# Mutations at the interface between an antibody Fv and a TerB family protein

The target is a TerB family tellurite resistance protein, or possibly one domain of it. Its site comprises a loop and neighboring helices, with both charged and hydrophobic side chains. Everything said here about structures and binding is predicted by computation, not measured.

Target sequence: MKTQEDIIIDFYQNLGKLFYAIAATDKKVHPAEVTKLQELVEKYWLDVSVIEDVHYKDGANKIVLFFQTLNNEGKLSAKTCFKDFVTYKNENKHLFTDNLKRLIIKTATEMAHAFSGLNKSELIVLAKLDIELKNI

Starting Fv: VH: DVQLQQSGAELVRPGASVKLSCKASGYGVTEYAIHWVKQTPVHGLEWIGAINMEFGLTAYSQKFKGKATKTADKSSSTAYMELRSLTSEDSAVYYCTIRIRGKIIKDYWGQGTLVTVSS VL: DIVMTQSPKSMSMSVGERVTLSCKASENVGNYLSWYQQKPEQSPKLLIYGASKRYTGVPDRFTGSGSATDFTLTLSSVQAEDLADYYCGQDFSQPKTFGAGTKLELK

A model of the two together, with the target as the first chain:
Amino acid sequence: MKTQEDIIIDFYQNLGKLFYAIAATDKKVHPAEVTKLQELVEKYWLDVSVIEDVHYKDGANKIVLFFQTLNNEGKLSAKTCFKDFVTYKNENKHLFTDNLKRLIIKTATEMAHAFSGLNKSELIVLAKLDIELKNI
Amino acid sequence: DVQLQQSGAELVRPGASVKLSCKASGYGVTEYAIHWVKQTPVHGLEWIGAINMEFGLTAYSQKFKGKATKTADKSSSTAYMELRSLTSEDSAVYYCTIRIRGKIIKDYWGQGTLVTVSS
Amino acid sequence: DIVMTQSPKSMSMSVGERVTLSCKASENVGNYLSWYQQKPEQSPKLLIYGASKRYTGVPDRFTGSGSATDFTLTLSSVQAEDLADYYCGQDFSQPKTFGAGTKLELK
Repeated sequence: MKTQEDIIIDFYQNLGKLFYAIAATDKKVHPAEVTKLQELVEKYWLDVSVIEDVHYKDGANKIVLFFQTLNNEGKLSAKTCFKDFVTYKNENKHLFTDNLKRLIIKTATEMAHAFSGLNKSELIVLAKLDIELKNI
Repeated sequence: DVQLQQSGAELVRPGASVKLSCKASGYGVTEYAIHWVKQTPVHGLEWIGAINMEFGLTAYSQKFKGKATKTADKSSSTAYMELRSLTSEDSAVYYCTIRIRGKIIKDYWGQGTLVTVSS
Repeated sequence: DIVMTQSPKSMSMSVGERVTLSCKASENVGNYLSWYQQKPEQSPKLLIYGASKRYTGVPDRFTGSGSATDFTLTLSSVQAEDLADYYCGQDFSQPKTFGAGTKLELK
């Protein structure tokens, strides 16, 4: 079975997919969006445990790493990355506590606002995210 | 500016529990994690864990799991740490600290709380 | 856990001397390395964050350098008020860990 480290890495990878989906919704990811994600990860994710009582050596910085990998490779669409996150969430519902879901939504919302407010596509993705996290 | 005001010194018996407090003042402080750090001459600075008051998320050093329980009261912007089953090994100065990671880093430490466990 | 090893354990200095303190991490911590100063009966104070960035109000004589596993704090000209314990700490990975410290004393 998966180690605790593997579980945390999978979780961070799928958060990277989610935040990439939000940033790439309306086209190419701007370098300023990478900087914004880094700021948000440092603000909200660096100092908390993803899985209660589990420690991860590399910390939440893997979220940014996986986001950048997706952006640099350019192989997956925003829509595919969002679907992959939803699939992951549905297979791992026990990880998504109420507090963690609120943090995910807060981060996603701030990511979407980073560039002078929300457009329609971003509002739709955030609404879909909210619905999906309530289905846990 | 942020200020962290910690509760006063504690003199306690082995086997007892103690609950330390750390009141944070400043706008938006509940969005950031409050960390607890133990200091002794023998082991130096040891990170105990953290709690985010806004989201209720915690982190613990494995060494302190079961020894320390962190809670928070968001409405009063106060973090708490309960140390249970006290032994002489728990005698230390305990700090709370917050690091605000924005465009400019801001780093604040409480004044420390001395806990003395004596028979 | 990432072990932070500081050297030397202590040193005696005269005012005006150049001081170099070492901090080594057992694993790559990137630049998530901070240096703290602690004087007797006071809380630690942040000096350097991000390996090399001075915290607000820290004098220019303090310089942090290094990355990954090897880090250095340099005082270009030690002043009497710099006599303290100095700690490094990483916050790349939990648990956050600190070095055992270096004590600077007046000769």

Numbering is sequential along each chain. Each variant is compared with the reference, the best design up to that point. Initially, heavy-chain CDR-H2 lies against target V48, S49 and the helix spanning N99 to K106, while the light chain meets target D47, K57, D58 and N61.

## Heavy-chain A33G and T58I

The A33G/T58I mutant should bind about as well as the reference, which is retained. In CDR-H1, glycine only grazes target D47, as alanine did. In CDR-H2, isoleucine keeps threonine's hydrogen bond to target S49. That bond joins two backbones, which may explain the tolerance.

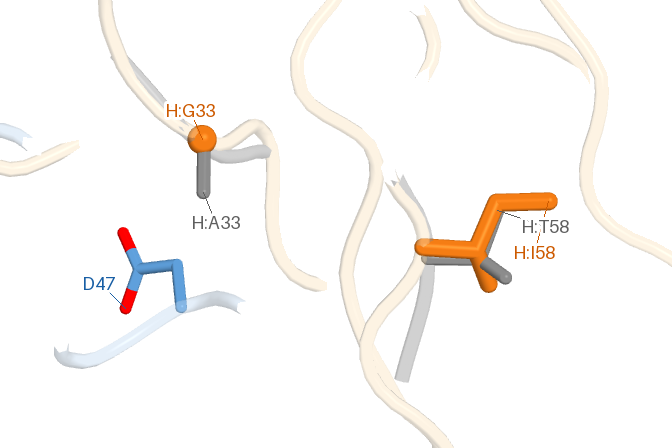
Heavy-chain T58I and A33G with target D47; in the close-ups, old side chains are gray, new ones orange and target residues blue. Only one of the repeated predictions is pictured each time, with dashes for its possible hydrogen bonds; the text goes by what most predictions agree on, which may be fewer bonds.

## Heavy-chain N52T and E54L

For predicted binding, N52T with E54L is very harmful. In the reference CDR-H2, N52 lightly touches target V48, and E54 makes a backbone hydrogen bond with target R102. The variant has no reliable pose. Losing an acid near R102 or disturbing the loop's shape could be responsible.

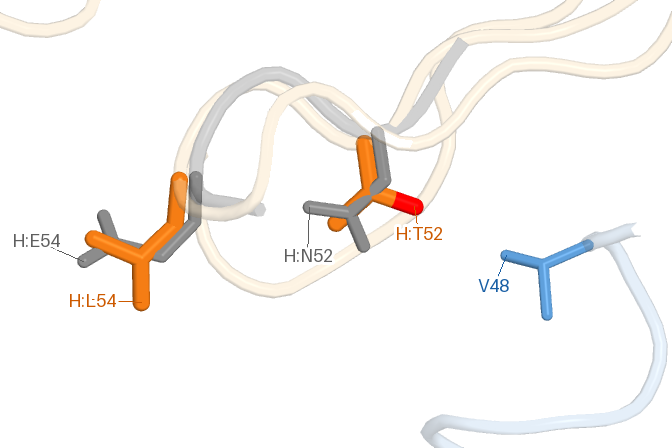
Heavy-chain E54L and N52T with target V48.

## Heavy-chain L57I and R101N, light-chain S93A

In the model, the L57I/R101N/S93A mutant looks like a step backward. Isoleucine keeps leucine's packing against target V48, N99 and L103 but misses L100. In CDR-H3, the shorter, neutral asparagine loses the salt bridge to target D47 and most contact with E42. Light-chain A93 gives up serine's packing on target K57. Any of these losses may contribute.

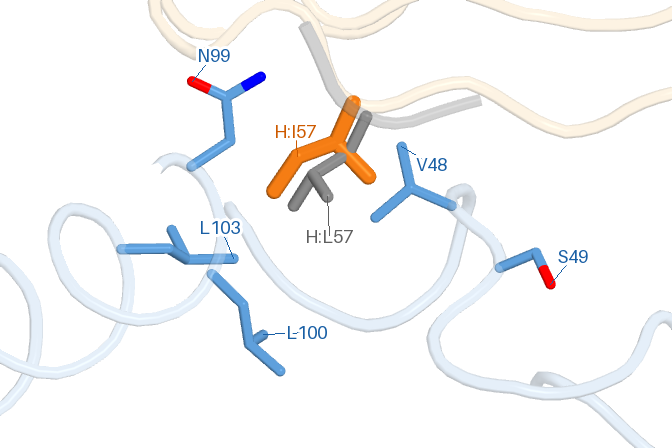
Heavy-chain L57I with target V48, S49, N99, L100 and L103.

## Heavy-chain F55E, light-chain S93N

The binder with F55E and S93N is predicted to fall far short of the reference. Heavy-chain F55 packs against target Y44, L103, R102 and K106, and light-chain S93 against target K57. No dependable pose remains. Despite the basic residues nearby, glutamate probably cannot replace a ring lying on nonpolar surface.

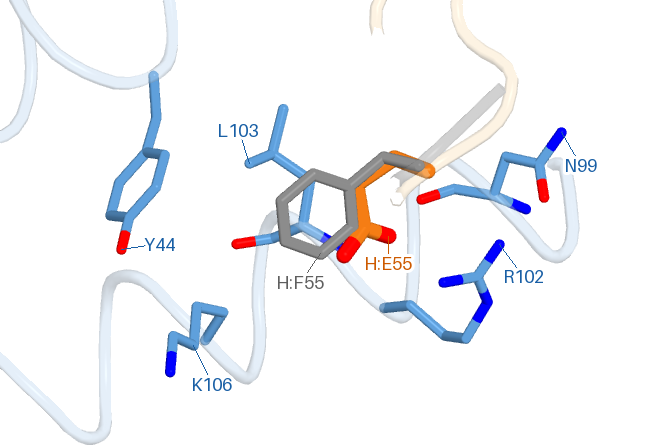
Heavy-chain F55E, laid onto the earlier pose, with target Y44, N99, R102, L103 and K106.

## Light-chain D91M and Q94N

The D91M/Q94N mutant should bind more avidly and becomes the reference. In CDR-L3, D91 has no steady contact, whereas methionine brushes target L46. Asparagine preserves glutamine's hydrogen bond to the target D47 backbone. Light-chain Y32 gains contacts with target Q38 and E42, while heavy-chain K65 loses its salt bridge to target D53. Removing a negative charge near this acidic surface may help, although neither mutation is tested alone.

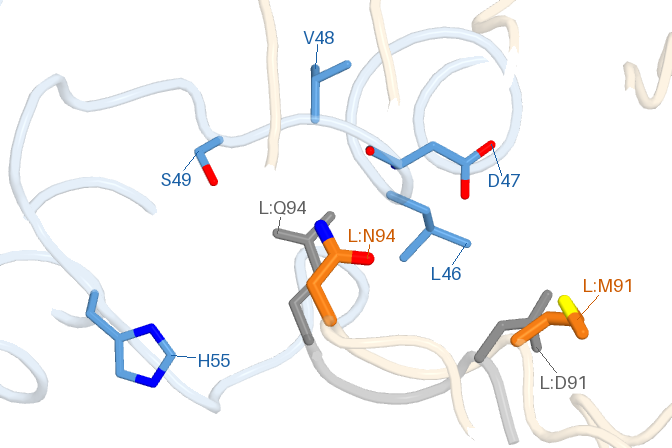
Light-chain Q94N and D91M with target L46, D47, V48, S49 and H55.

## Heavy-chain Y32F and F55R, light-chain S93G

Together, Y32F, F55R and S93G are highly detrimental to modelled binding. In the reference, heavy-chain Y32 rests on target K43, F55 occupies the patch around target Y44 and L103, and light-chain S93 grazes target K57. The variant cannot be placed with confidence. Arginine plausibly fits poorly, replacing the ring with a positive charge beside target R102 and K106.

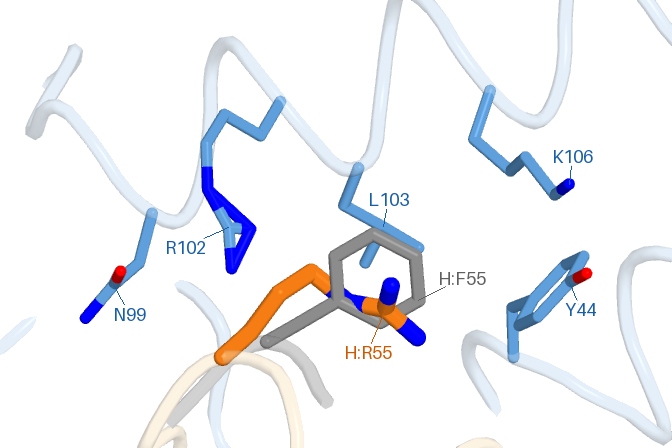
Heavy-chain F55R, laid onto the earlier pose, with target Y44, N99, R102, L103 and K106.

## Heavy-chain R101Y, light-chain F92L

The R101Y/F92L mutant looks like an improvement in the predictions and is carried forward. Arginine packs on target E42, while tyrosine covers both E42 and K43, perhaps because a neutral ring can lie along side chains of either charge. In CDR-L3, leucine packs against target N61, which the bulkier phenylalanine only skims. Either mutation could supply the gain.

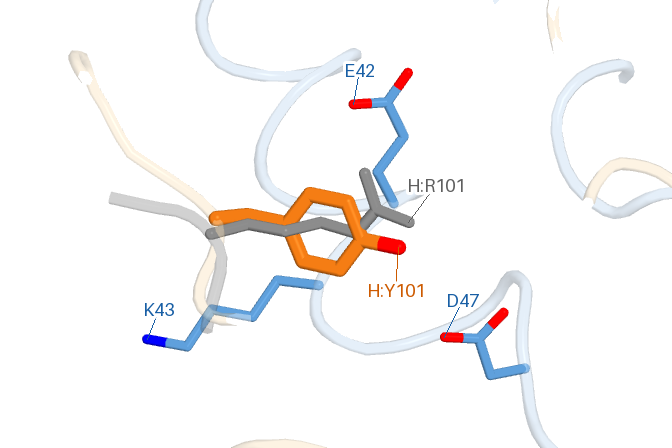
Heavy-chain R101Y with target E42, K43 and D47.

## Heavy-chain G56D and T58S, light-chain G30L

The binder with G56D, T58S and G30L is expected to outbind the reference and replaces it. Aspartate, like glycine, only brushes target N99, and serine keeps the backbone bond to target S49. In CDR-L1, leucine adds slight contact with target D58 and N61. Elsewhere, heavy-chain L57 packs on target L100 and heavy-chain K65 pairs with target E52, although other contacts lapse. The small local changes do not clearly explain the gain.

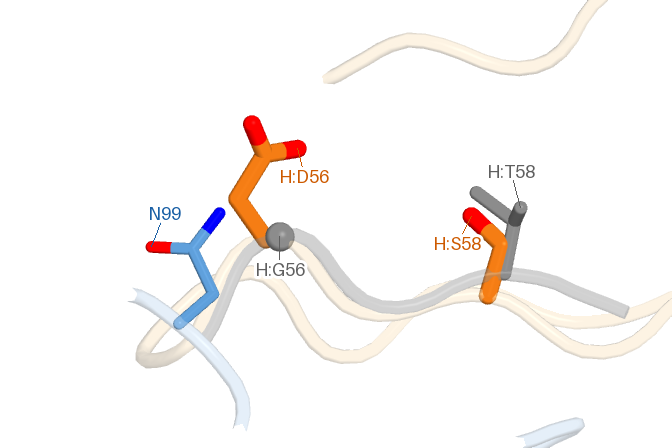
Heavy-chain T58S and G56D with target N99.

## Heavy-chain S58T and Y101R, light-chain L92F

The S58T/Y101R/L92F mutant should bind less avidly, so these reversions are dropped. Threonine keeps the bond to target S49. Arginine forms a salt bridge with target D47 and a hydrogen bond to the E42 backbone, but loses tyrosine's packing on K43. Phenylalanine gives up leucine's contacts with target D58 and N61. The added polar bonds apparently do not offset the lost packing.

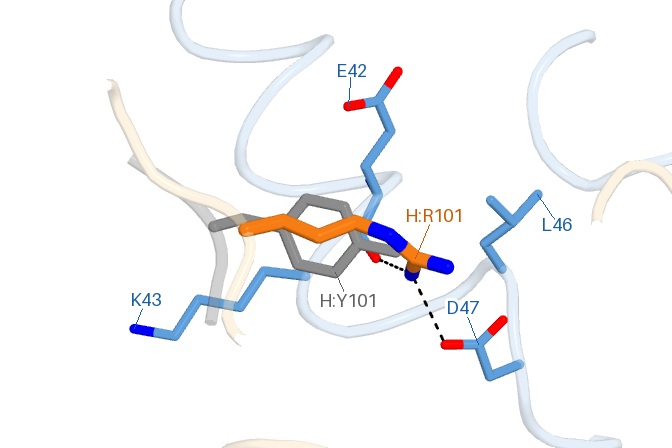
Heavy-chain Y101R with target E42, K43, L46 and D47.

## Heavy-chain F55K, light-chain E27D

Predicted binding suffers greatly with F55K and E27D, and no convincing pose emerges. Lysine removes the ring from the target Y44/L103 patch and brings a like charge toward R102 and K106. Shortening light-chain E27 may also break its hydrogen bond to target H55.

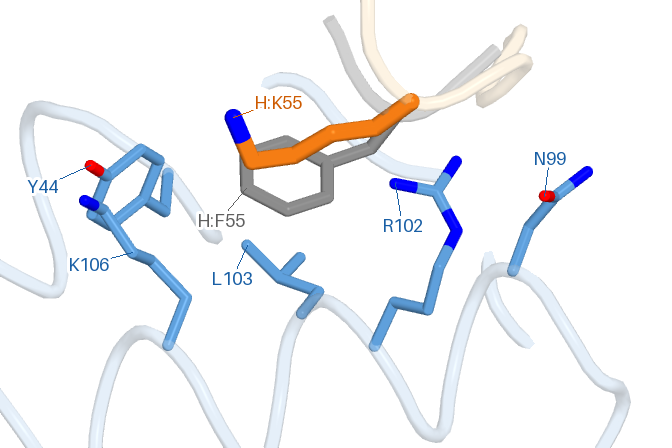
Heavy-chain F55K, laid onto the earlier pose, with target Y44, N99, R102, L103 and K106.

## Heavy-chain S58D, light-chain S93R and N94D

The S58D/S93R/N94D mutant looks like a large step backward in the model. Heavy-chain D58 retains the bond to target S49, and light-chain R93 turns serine's glancing contacts into packing and a hydrogen bond with target K57. However, light-chain D94 loses asparagine's hydrogen bonds with target L46 and H55 and sits close to target D47. Repulsion between these aspartates is a likely contributor.

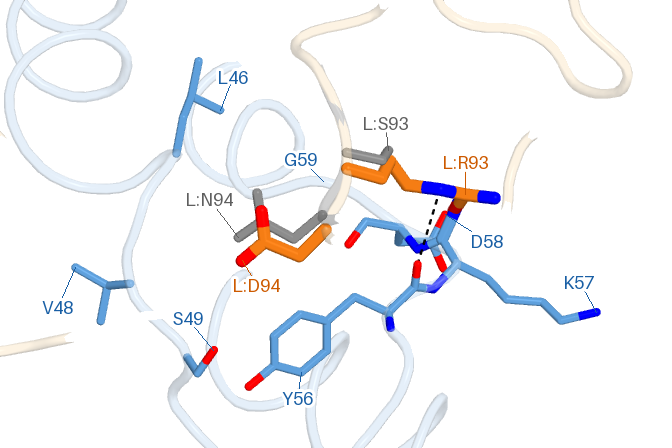
Light-chain N94D and S93R with target L46, V48, S49, Y56, K57, D58 and G59.

## Heavy-chain Y32W and L57E, light-chain L92H

The binder with Y32W, L57E and L92H is predicted to underperform the reference severely and has no reliable pose. The original residues pack on target K43, the V48/L100/L103 cluster and D58/N61, respectively. Burying glutamate in that hydrophobic cluster would be costly, though the other mutations may share responsibility.

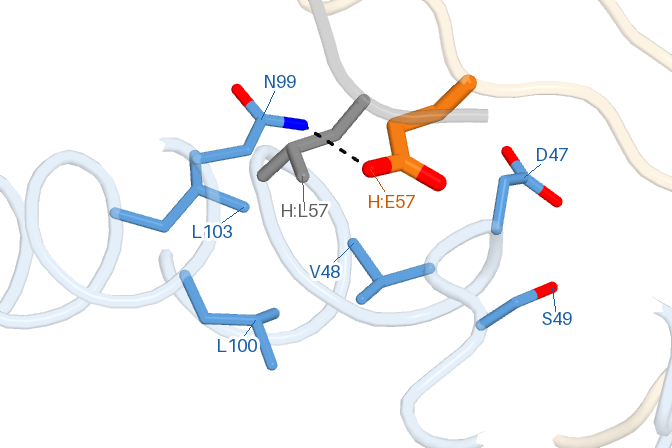
Heavy-chain L57E with target D47, V48, S49, N99, L100 and L103.

## Heavy-chain E31Y and F55D

The E31Y/F55D mutant should bind far less avidly than the reference. E31 forms salt bridges with target K43 and K106, beside the patch covered by F55. The variant adopts a different pose, in which neither new residue makes steady contact. Losing both the charge pairing and the ring probably unseats the heavy chain.

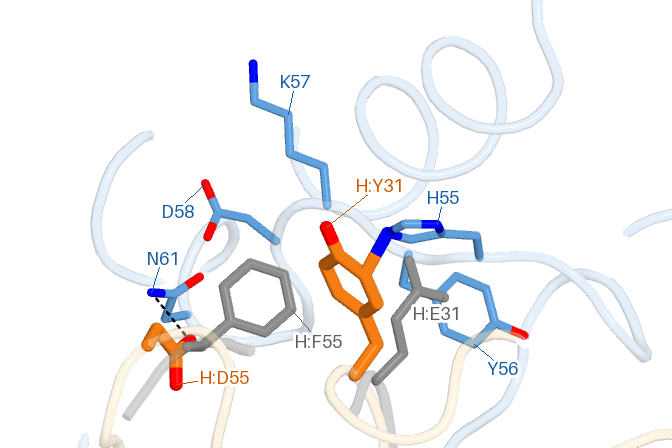
Heavy-chain F55D and E31Y, with the old binder laid onto the new pose, and target H55, Y56, K57, D58 and N61.

## Heavy-chain L57V, light-chain E27A and K96R

For computed binding, the combination of L57V, E27A and K96R is very damaging. Valine still touches target V48 and N99 but appears too short to reach L100 and L103. Alanine loses glutamate's hydrogen bond to target H55. In CDR-L3, arginine keeps lysine's salt bridge to target D47 but not its bond to the L46 backbone.

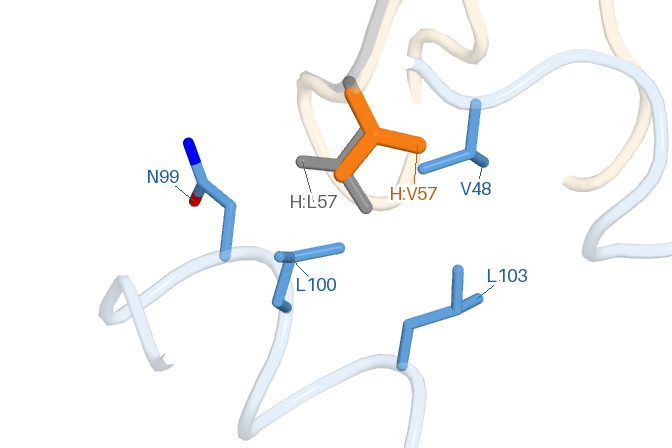
Heavy-chain L57V with target V48, N99, L100 and L103.

## Heavy-chain D56E and L57F

In the predictions, the D56E/L57F mutant looks like a major setback. The longer glutamate gains a hydrogen bond to target N99, while phenylalanine keeps target V48, L100 and L103 but loses N99. Heavy-chain S58 loses its backbone bond to target S49, and heavy-chain E31 its salt bridge to target K43. The larger side chains may push CDR-H2 out of position.

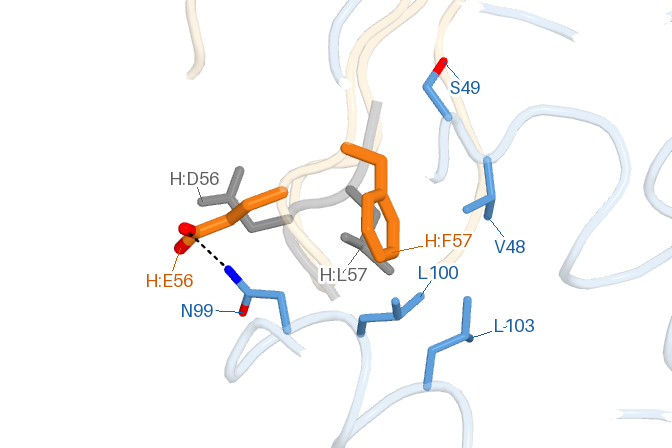
Heavy-chain L57F and D56E with target V48, S49, N99, L100 and L103.

## Final design and interface preferences

The best design carries heavy-chain G56D, T58S and R101Y with light-chain G30L, D91M, F92L and Q94N. It is predicted to bind far better than the starting Fv, with a confidently modelled interface.

Final Fv: VH: DVQLQQSGAELVRPGASVKLSCKASGYGVTEYAIHWVKQTPVHGLEWIGAINMEFDLSAYSQKFKGKATKTADKSSSTAYMELRSLTSEDSAVYYCTIRIYGKIIKDYWGQGTLVTVSS VL: DIVMTQSPKSMSMSVGERVTLSCKASENVLNYLSWYQQKPEQSPKLLIYGASKRYTGVPDRFTGSGSATDFTLTLSSVQAEDLADYYCGQMLSNPKTFGAGTKLELK

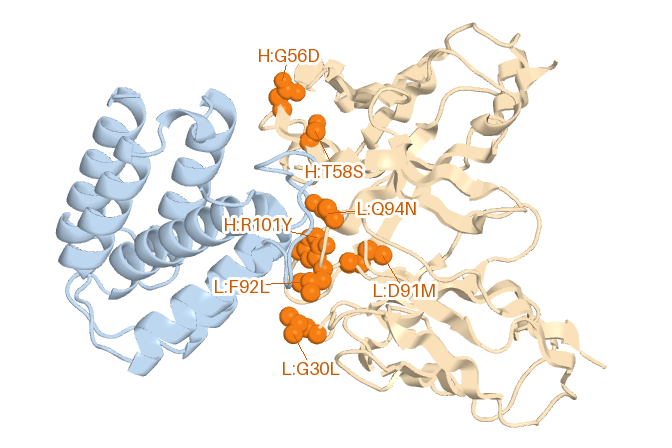
The final complex, with the target pale blue, the binder pale orange and side chains that differ from the start as orange spheres.

These preferences are inferred from mutations made in combination. The predictions favor a hydrophobic core in CDR-H2, with heavy-chain F55 on target Y44 and L103, and heavy-chain L57 against target V48, L100 and L103. Heavy-chain position 58 bonds to target S49 through its backbone and appears more tolerant.

Around this core, they favor neutral packing residues: tyrosine at heavy-chain 101 over target E42 and K43, and leucine at light-chain 92 against target D58 and N61. Complementary polar groups complete the interface. Heavy-chain E31 pairs with target K43 and K106, heavy-chain H35 and light-chain K96 engage target D47, and light-chain E27, Y32 and N94 supply hydrogen bonds.

The predictions argue against either charge at heavy-chain 55, against charge or a change of shape at heavy-chain 57, and against acids at light-chain 91 and 94, near target L46 and D47.